# Nanobody design against 7,8-dihydroneopterin aldolase

The target is 7,8-dihydroneopterin aldolase from Alphaproteobacteria.

Target sequence: MKQKIFIENFKTFASIGVYEHEKKDKQEIIINLEIILKKNKNLILDKLNNVSDYGQFRKIILNVIDFTHYNLLETLCDEIVKKIIKIDSVKKVKIKITKPKAFKDCEVSVQFSNN

Starting nanobody, numbered sequentially along the chain: QVQLVESGGGLVQAGDSLRLSCAASGRTFSDYAMGWFRQALGKEREFVAVITRLGLNTYYTDSVKGRFTISRDNAKNTVYLQMNSLKPEDTAVYYCARLLYIGVNPSDFAKNVDYWGQGTQVTVSS

Predicted starting complex, target first:
């Protein structure tokens, strides 16, 4: 049975976008992350070393966000996925990043996975 | 709007220590990296130290490594610079800064600042 970890509706601020006003201030983004873990035989023992630290994924996301300005959501998605898939316990990663204030009448999202 | 107010500067002798504080007003302090920069008389403003939003990573210019420590307390909206073993060449106006992002090249860190403090004078006599 596959184990999945979800980080849902992670709201933060990022320097992202191609327009000049987007380069001079951060904007709100919403991150949804789905991680499929490799099989772990030791889940029955209820020990921390048998379960991935959920906080590490949040820390990776924030470190990638703070590294530079991103022109495209696709680039930010790609950089986050690249960092997370390097973790030995991680089998598959799916990320969706939303700009909730991209337009008055709709939100814009990009989804990326390591299929 | 954001205001950054530095304190803790002064006149000291070589070998002394000082601790600078920077109080940030406004919301979202914990969403930003923070830094200390300095400007000596007749010189350009230079990077001293930067700390990430969670406090997990710190960066220092080479001349202060091992002597200065940047830290932050997000509950108090405050960033600190502990300056030990001060030298006359550390004499400068020290500025607190908020960064949009950190970047790769330390020579460009100042370009990524969106708000500067007013500065506090540090003078180290021989």
């Amino acid at each position: 049975m596959k184990q999945k970890i979800f980080i849902e509706n992670f709201k933060t601020f990022a320097s992202i976008g191609v327009y000049e006003h987007e380069k001079k201030d951060k904007q709100e983004i919403i991150i949804n992350l789905e991680i499929i873990l490799k099989k772990n035989k030791n889940l029955i023992l209820d020990k921390l070393n048998n379960v991935s630290d959920y906080g590490q994924f949040r820390k990776i996301i924030l470190n990638v966000i703070d590294f530079t300005h991103y022109n495209l959501l696709e680039t930010l998605c790609d950089e986050i996925v690249k960092k997370i898939i390097k973790i030995d316990s991680v089998k598959k990663v799916k990320i969706k990043i939303t700009k909730p204030k991209a337009f008055k009448d709709c939100e814009v999202s990009v989804q990326f996975s390591n299929n | 709007q954001v205001q950054l107010v530095e304190s803790g500067g002064g006149l000291v002798q070589a070998g002394d220590s000082l601790r600078l504080s920077c109080a940030a007003s406004g919301r979202t302090f914990s969403d930003y990296a923070m830094g200390w920069f300095r400007q000596a008389l007749g010189k350009e403003r230079e990077f001293v130290a930067v700390i990430t939003r969670l406090g997990l990573n710190t960066y220092y210019t080479d001349s202060v490594k091992g002597r200065f420590t940047i830290s932050r307390d997000n509950a108090k909206n405050t960033v600190y610079l502990q300056m030990n073993s001060l030298k006359p060449e550390d004499t400068a106006v020290y500025y607190c800064a908020r960064l949009l992002y950190i970047g790769v090249n330390p020579s460009d860190f100042a370009k990524n600042v969106d708000y500067w403090g007013q500065g506090t004078q540090v003078t180290v006599s021989s």

All structures and outcomes here are computer predictions, and none was measured in a laboratory.

## Trial 1: D31S

Binder D31, in CDR1, rested against target F13 and hydrogen-bonded through its backbone to target K26. With serine there, predicted binding was essentially unchanged, and the starting design remained the running best. S31 kept both interactions, suggesting that neither needed the carboxylate.

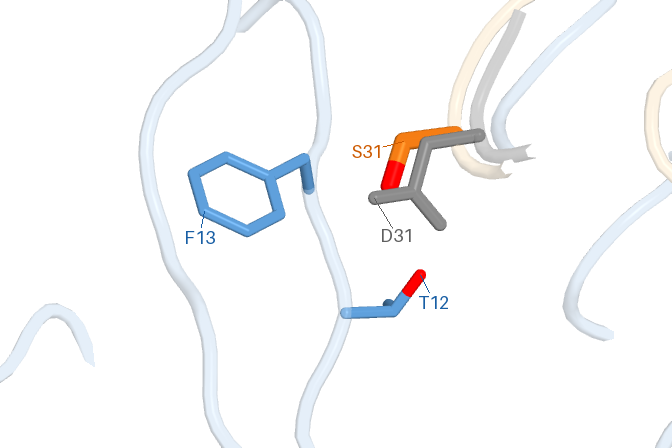
D31S near target T12 and F13, with the old side chain in gray, the new one in orange and target residues in blue. These views use one predicted model apiece and draw its polar contacts as dashes; the description keeps to bonds found in a majority of the models.

## Trial 2: N57D

In CDR2, binder N57 only grazed target N63. The aspartate variant outperformed the starting design in silico and became the running best. D57 formed a salt bridge with target K59, and binder Y101 gained contact with target D66. Adding a negative charge beside a lysine, with little change in size, probably explained the gain.

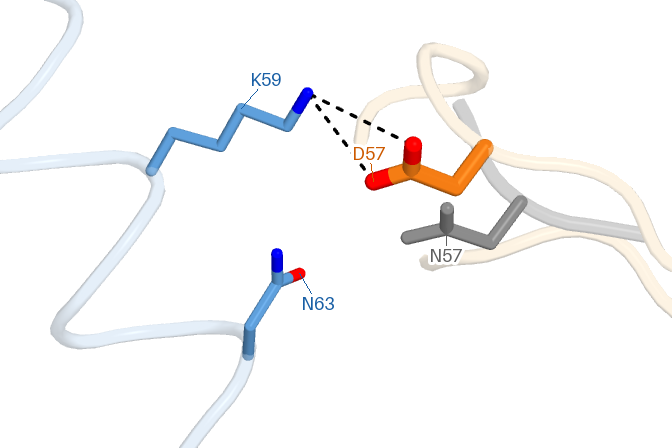
N57D with target K59 and N63.

## Trial 3: V104Y

Binder V104, in CDR3, lay against target F67. Tyrosine made no real difference to predicted binding and was not kept. Y104 still met F67, while binder Y101 lost contact with target D66. The larger side chain apparently fitted but added little.

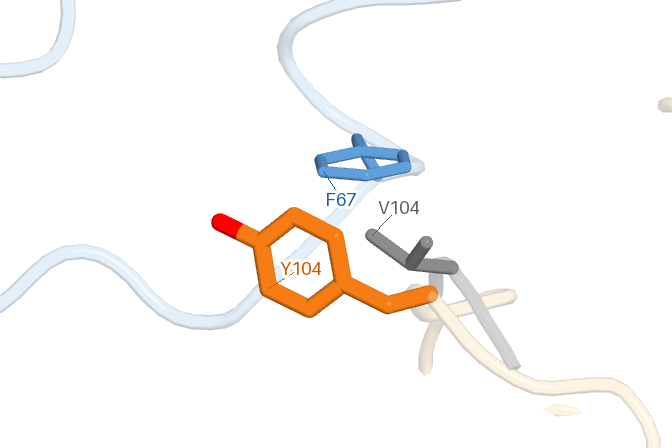
V104Y beside target F67.

## Trial 4: Y32W/T52A/G103F

Binder Y32 hydrogen-bonded to target D25 and leaned on target K26. Binder T52 brushed target N63, and binder G103 shared a backbone hydrogen bond with target F67.

Predicted binding was weaker, so the set was discarded. W32 stayed against K26 without the bond to D25, and A52 hardly reached the target. F103 kept the backbone bond and lay against F67, but binder V104 lost its own contact there. The new ring may have displaced its neighbour, though no single substitution could be blamed.

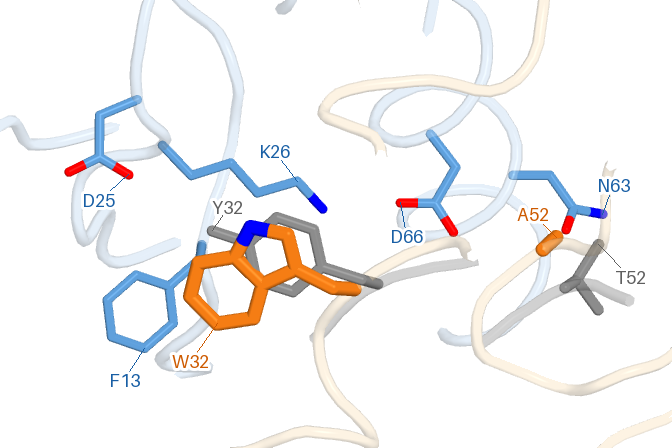
Y32W/T52A with target F13, D25, K26, N63 and D66.

## Trial 5: D57E/Y101Q

Binder D57 held the salt bridge to target K59, while binder Y101 spread across target D66, F67, T68 and H69. The pair performed about as well as the running best in silico and was not adopted. E57 lost the salt bridge, and Q101 retained contact with F67 and T68 while hydrogen-bonding to target S15. That new bond may have offset the losses.

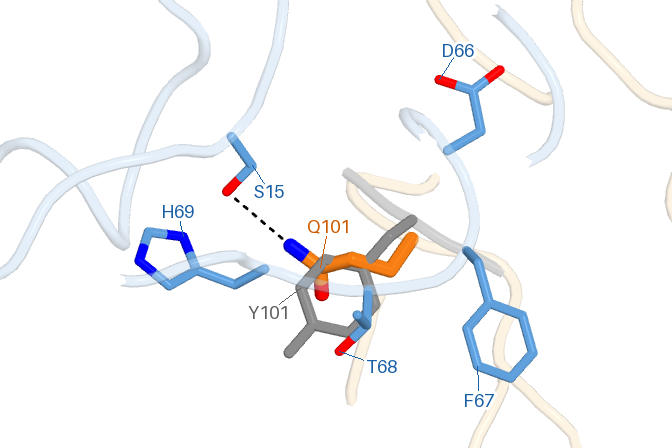
Y101Q among target S15, D66, F67, T68 and H69.

## Trial 6: I102H

Binder I102 made a backbone-to-backbone hydrogen bond with target D66. Histidine left predicted binding about level, and isoleucine stayed. H102 preserved the bond and also rested against D66. An interaction made by the main chain would be expected to tolerate such a change of side chain.

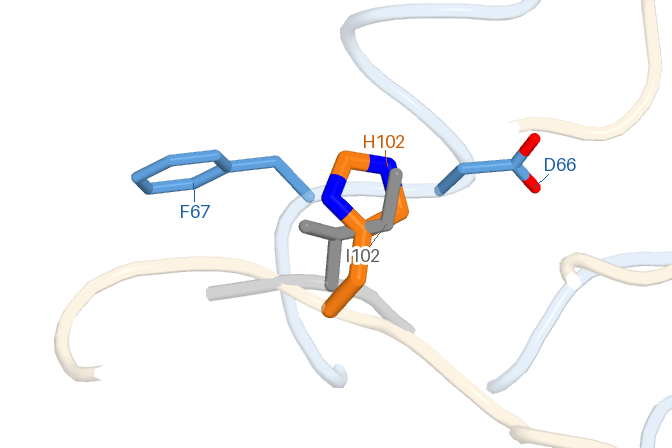
I102H next to target D66 and F67.

## Trial 7: Y32E

This substitution replaced the binder tyrosine that bonded to target D25 and lay against target K26. The variant underperformed in silico and was dropped. E32 did form a salt bridge with K26, but the ring contact and the bond to D25 were gone. The ion pair probably could not repay those losses, especially with another acid, D25, nearby.

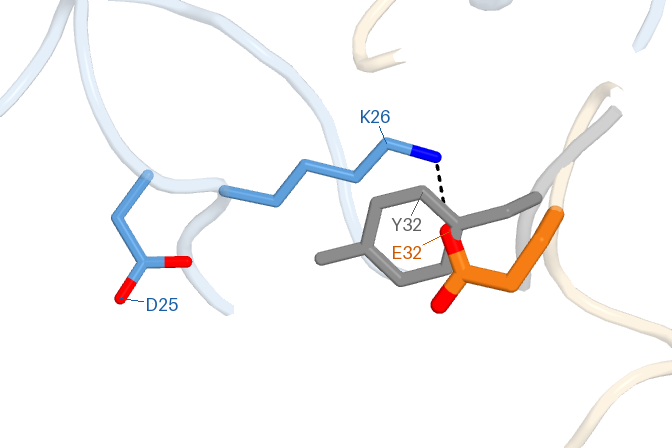
Y32E with target D25 and K26.

## Trial 8: I102A/V104G

Binder I102 bonded to the backbone of target D66, and binder V104 touched target F67. Shortening both gave weaker predicted binding, and the running best stood. A102 kept the backbone bond, but G104 scarcely reached F67. Lost hydrophobic contact or a more flexible loop could explain the decline, although the substitutions were not tested separately.

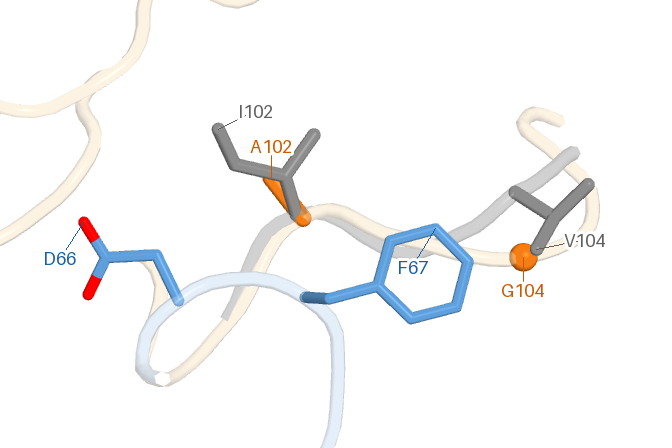
I102A/V104G beside target D66 and F67.

## Trial 9: L54F/G103P

Binder L54 sat against L62 on a target helix, and binder G103 bonded to the backbone of target F67. Predicted binding was far weaker, and the pair was rejected. No reliable bound arrangement emerged, so new contacts could not be assigned. Proline lacks a backbone NH and restricts loop shape, while phenylalanine may have crowded the helix; either could have been responsible.

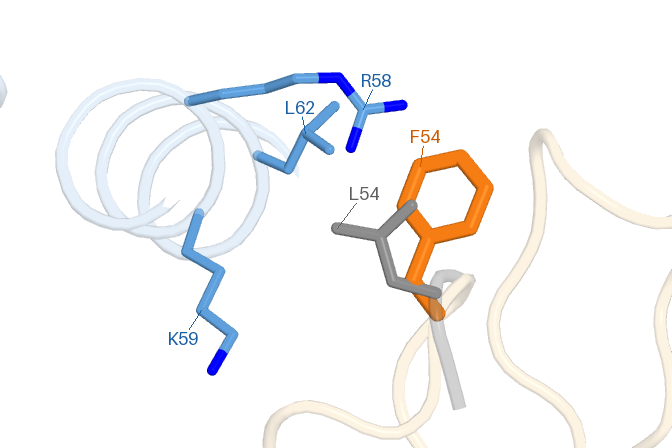
L54F near target R58, K59 and L62.

## Trial 10: R53E

Binder R53, in CDR2, hydrogen-bonded to target T12 and the backbone of target F13. It also lay against target L62 and formed a salt bridge with target D66, despite the like charge of target K26 nearby.

Reversing its charge made the design underperform badly in silico, and arginine was retained. The binder could no longer be placed with confidence. Glutamate cannot donate arginine's hydrogen bonds and would be expected to repel D66, so R53 was probably an anchor.

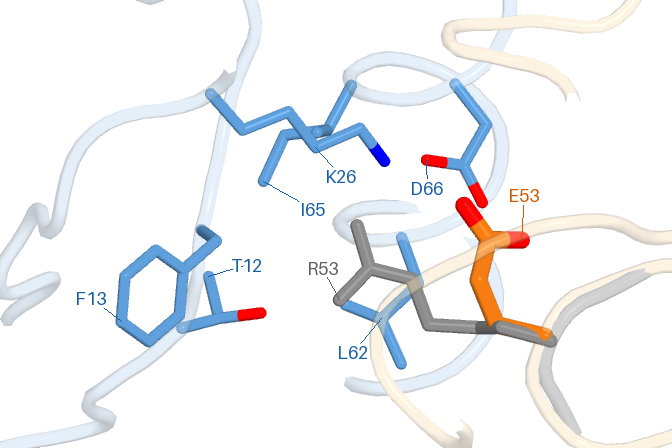
R53E laid onto the earlier design's pose, with target T12, F13, K26, L62, I65 and D66.

## Trial 11: Y32K/L54F

Binder Y32 contacted target D25 and K26, and binder L54 contacted target L62. Together, the substitutions left predicted binding much weaker, and neither was kept. The modelled complex was too uncertain to interpret. Lysine would bring a positive charge close to K26, and L54F had also featured in the large decline of trial 9, so both were suspects.

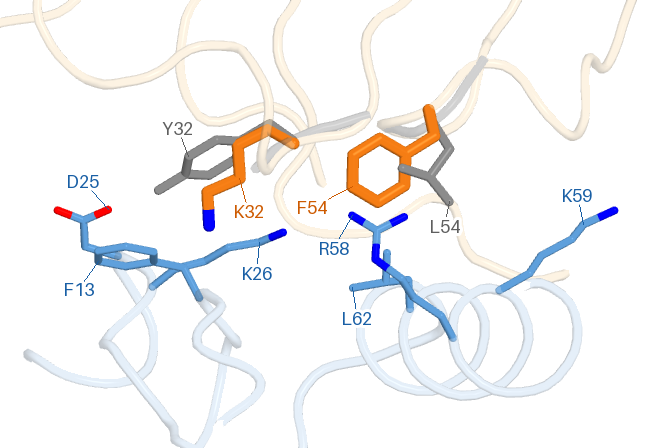
Y32K/L54F laid onto the earlier design's pose, with target F13, D25, K26, R58, K59 and L62.

## Trial 12: D31L/G103T

Binder D31 touched target F13 and bonded to target K26, while binder G103 paired with the backbone of target F67. This variant underperformed the running best in silico and was set aside. L31 preserved the aspartate's interactions, but T103 lost the backbone bond, and binder Y32 lost its bond to target D25. A branched side chain at 103 may have distorted the loop, though its effect was not isolated.

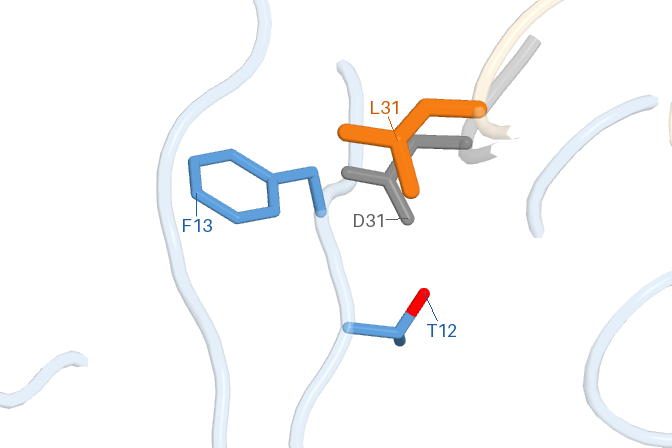
D31L beside target T12 and F13.

## Trial 13: R53N/L100Q

Binder R53 linked target T12, F13, L62 and D66, and binder L100 rested on target K24 and D25. Much weaker predicted binding followed, and the running best was unchanged. The prediction settled on no dependable complex. Asparagine lacks arginine's reach and charge, so the result agreed with trial 10, although L100Q may have contributed.

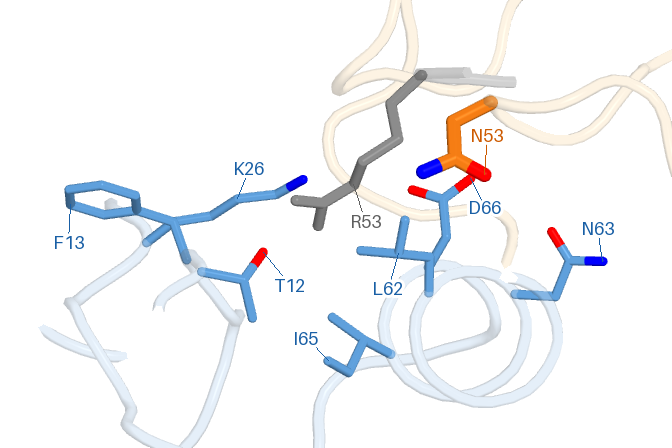
R53N with target T12, F13, K26, L62, N63, I65 and D66.

## Trial 14: D31L/T52S/D57F

Binder D31 met target F13 and K26, binder T52 skimmed target N63, and binder D57 paired with target K59. In silico, the combination underperformed by a wide margin and was discarded. Its position on the target was unresolved. Losing the salt bridge seemed an insufficient explanation, since trial 5 had tolerated that. The bulk of F57 or either accompanying substitution may have mattered.

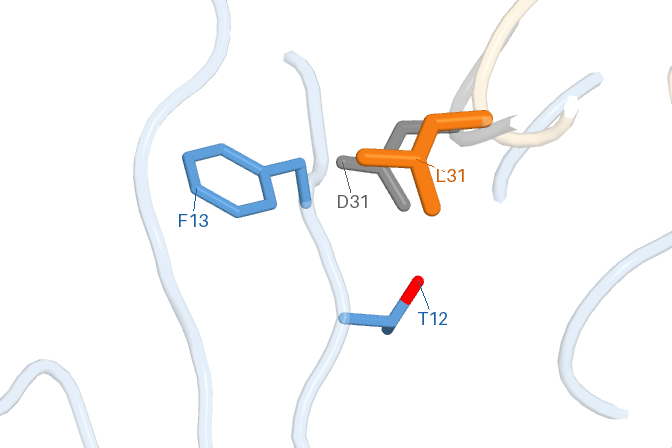
D31L near target T12 and F13.

## Trial 15: Y32W/Y101F

Binder Y32 engaged target D25 and K26, and binder Y101 covered target D66 through H69. Predicted binding was stronger, making this the running best.

W32 gave up the bond to D25 but lay against both K26 and target F13. F101 contacted target S15, T68 and H69, and binder R53 gained a backbone hydrogen bond and closer contact with D66. The less polar rings may have fitted these surfaces better, but neither could be credited alone. Y32W had also appeared in the weaker prediction of trial 4, with different partners.

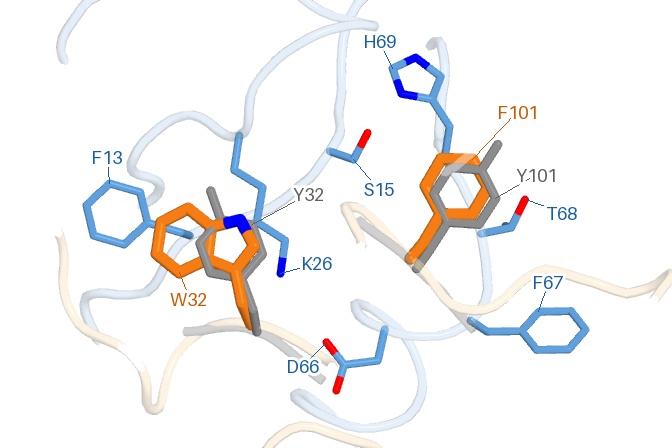
Y32W/Y101F with target F13, S15, K26, D66, F67, T68 and H69.

## Trial 16: W32Y/D114N

Binder W32 lay against target F13 and K26, while binder D114, in CDR3, sat near the like charge of target D25. The variant outperformed the running best in silico and replaced it.

The restored Y32 bonded to D25 again. N114 hydrogen-bonded to D25 and the backbone of target K24, and binder R98 gained a salt bridge with D25, although binder R53 lost its extra contacts with target D66. Relief of charge repulsion plausibly helped, but the return to tyrosine may have shared in the gain.

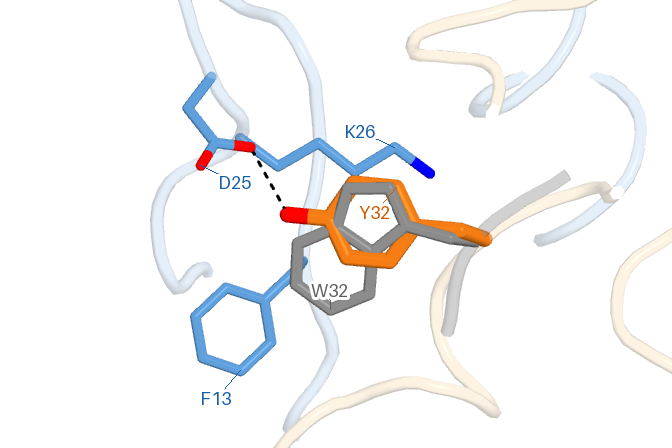
W32Y with target F13, D25 and K26.

## Trial 17: D57N/I102L

In the running best, binder D57 now only brushed target K59 and N63, and binder I102 still bonded to the backbone of target D66. Predicted binding hardly moved, so the pair was not carried forward. N57 remained peripheral and L102 kept the backbone bond. With the salt bridge already absent, removing the charge probably cost little.

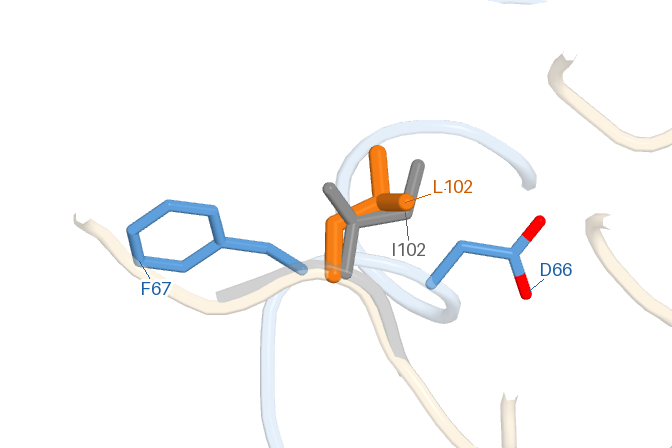
I102L beside target D66 and F67.

## Trial 18: D31Y/I102L/V104A

Binder D31 contacted target F13 and K26, binder I102 bonded to target D66, and binder V104 touched target F67. These substitutions gave stronger predicted binding and a new running best.

Y31 extended across target T12 as well as F13 and kept the backbone bond to K26. Binder Y32 switched its hydrogen bond from target D25 to the backbone of K26, while L102 and A104 preserved their predecessors' contacts. The broader aromatic surface at 31 was a plausible source of the gain, but it was never tested alone.

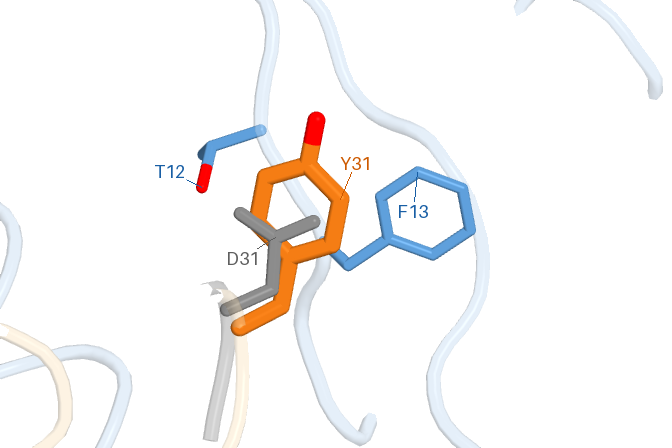
D31Y against target T12 and F13.

## The final design

The best design overall came from trial 18 and carried D31Y/N57D/Y101F/I102L/V104A/D114N. Its modelled interface was confident, and its predicted binding was far stronger than that of the starting nanobody.

Final sequence: QVQLVESGGGLVQAGDSLRLSCAASGRTFSYYAMGWFRQALGKEREFVAVITRLGLDTYYTDSVKGRFTISRDNAKNTVYLQMNSLKPEDTAVYYCARLLFLGANPSDFAKNVNYWGQGTQVTVSS

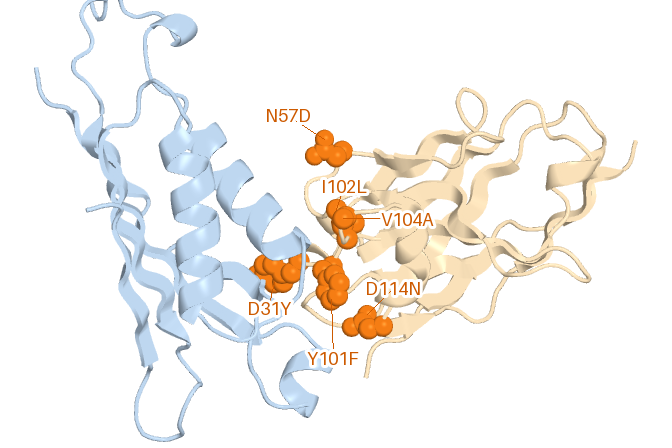
The final complex, with the target in pale blue, the binder in pale orange and side chains that differ from the start as orange spheres.

## What this target wants from a binder

The predictions favored arginine at binder position 53, joining target T12 and F13 to L62 and D66. Beside it, binder L54 and L56 lay against target L62 and K59. Aspartate at binder 57 helped early, but its salt bridge did not persist.

In CDR1, the favored designs had aromatic residues: tyrosine at 31 over target T12 and F13, and tyrosine or tryptophan at 32 against target K26. Near target K24 and D25, the best models placed binder L100, a positive R98 and a neutral N114.

Along target D66 to H69, the predictions favored phenylalanine at binder 101 and intact backbone bonds from 102 and 103. Position 102 accepted varied side chains, whereas every variant that replaced G103 underperformed in silico, always alongside other substitutions. At binder 104, alanine was enough to maintain contact with target F67.

The clearest changes to avoid, judging by the predictions, were replacing binder R53 and putting an acid at 32. Lysine at 32, phenylalanine at 54 or 57, glycine at 104 and any replacement of G103 also warranted caution, though each was tried only in combination.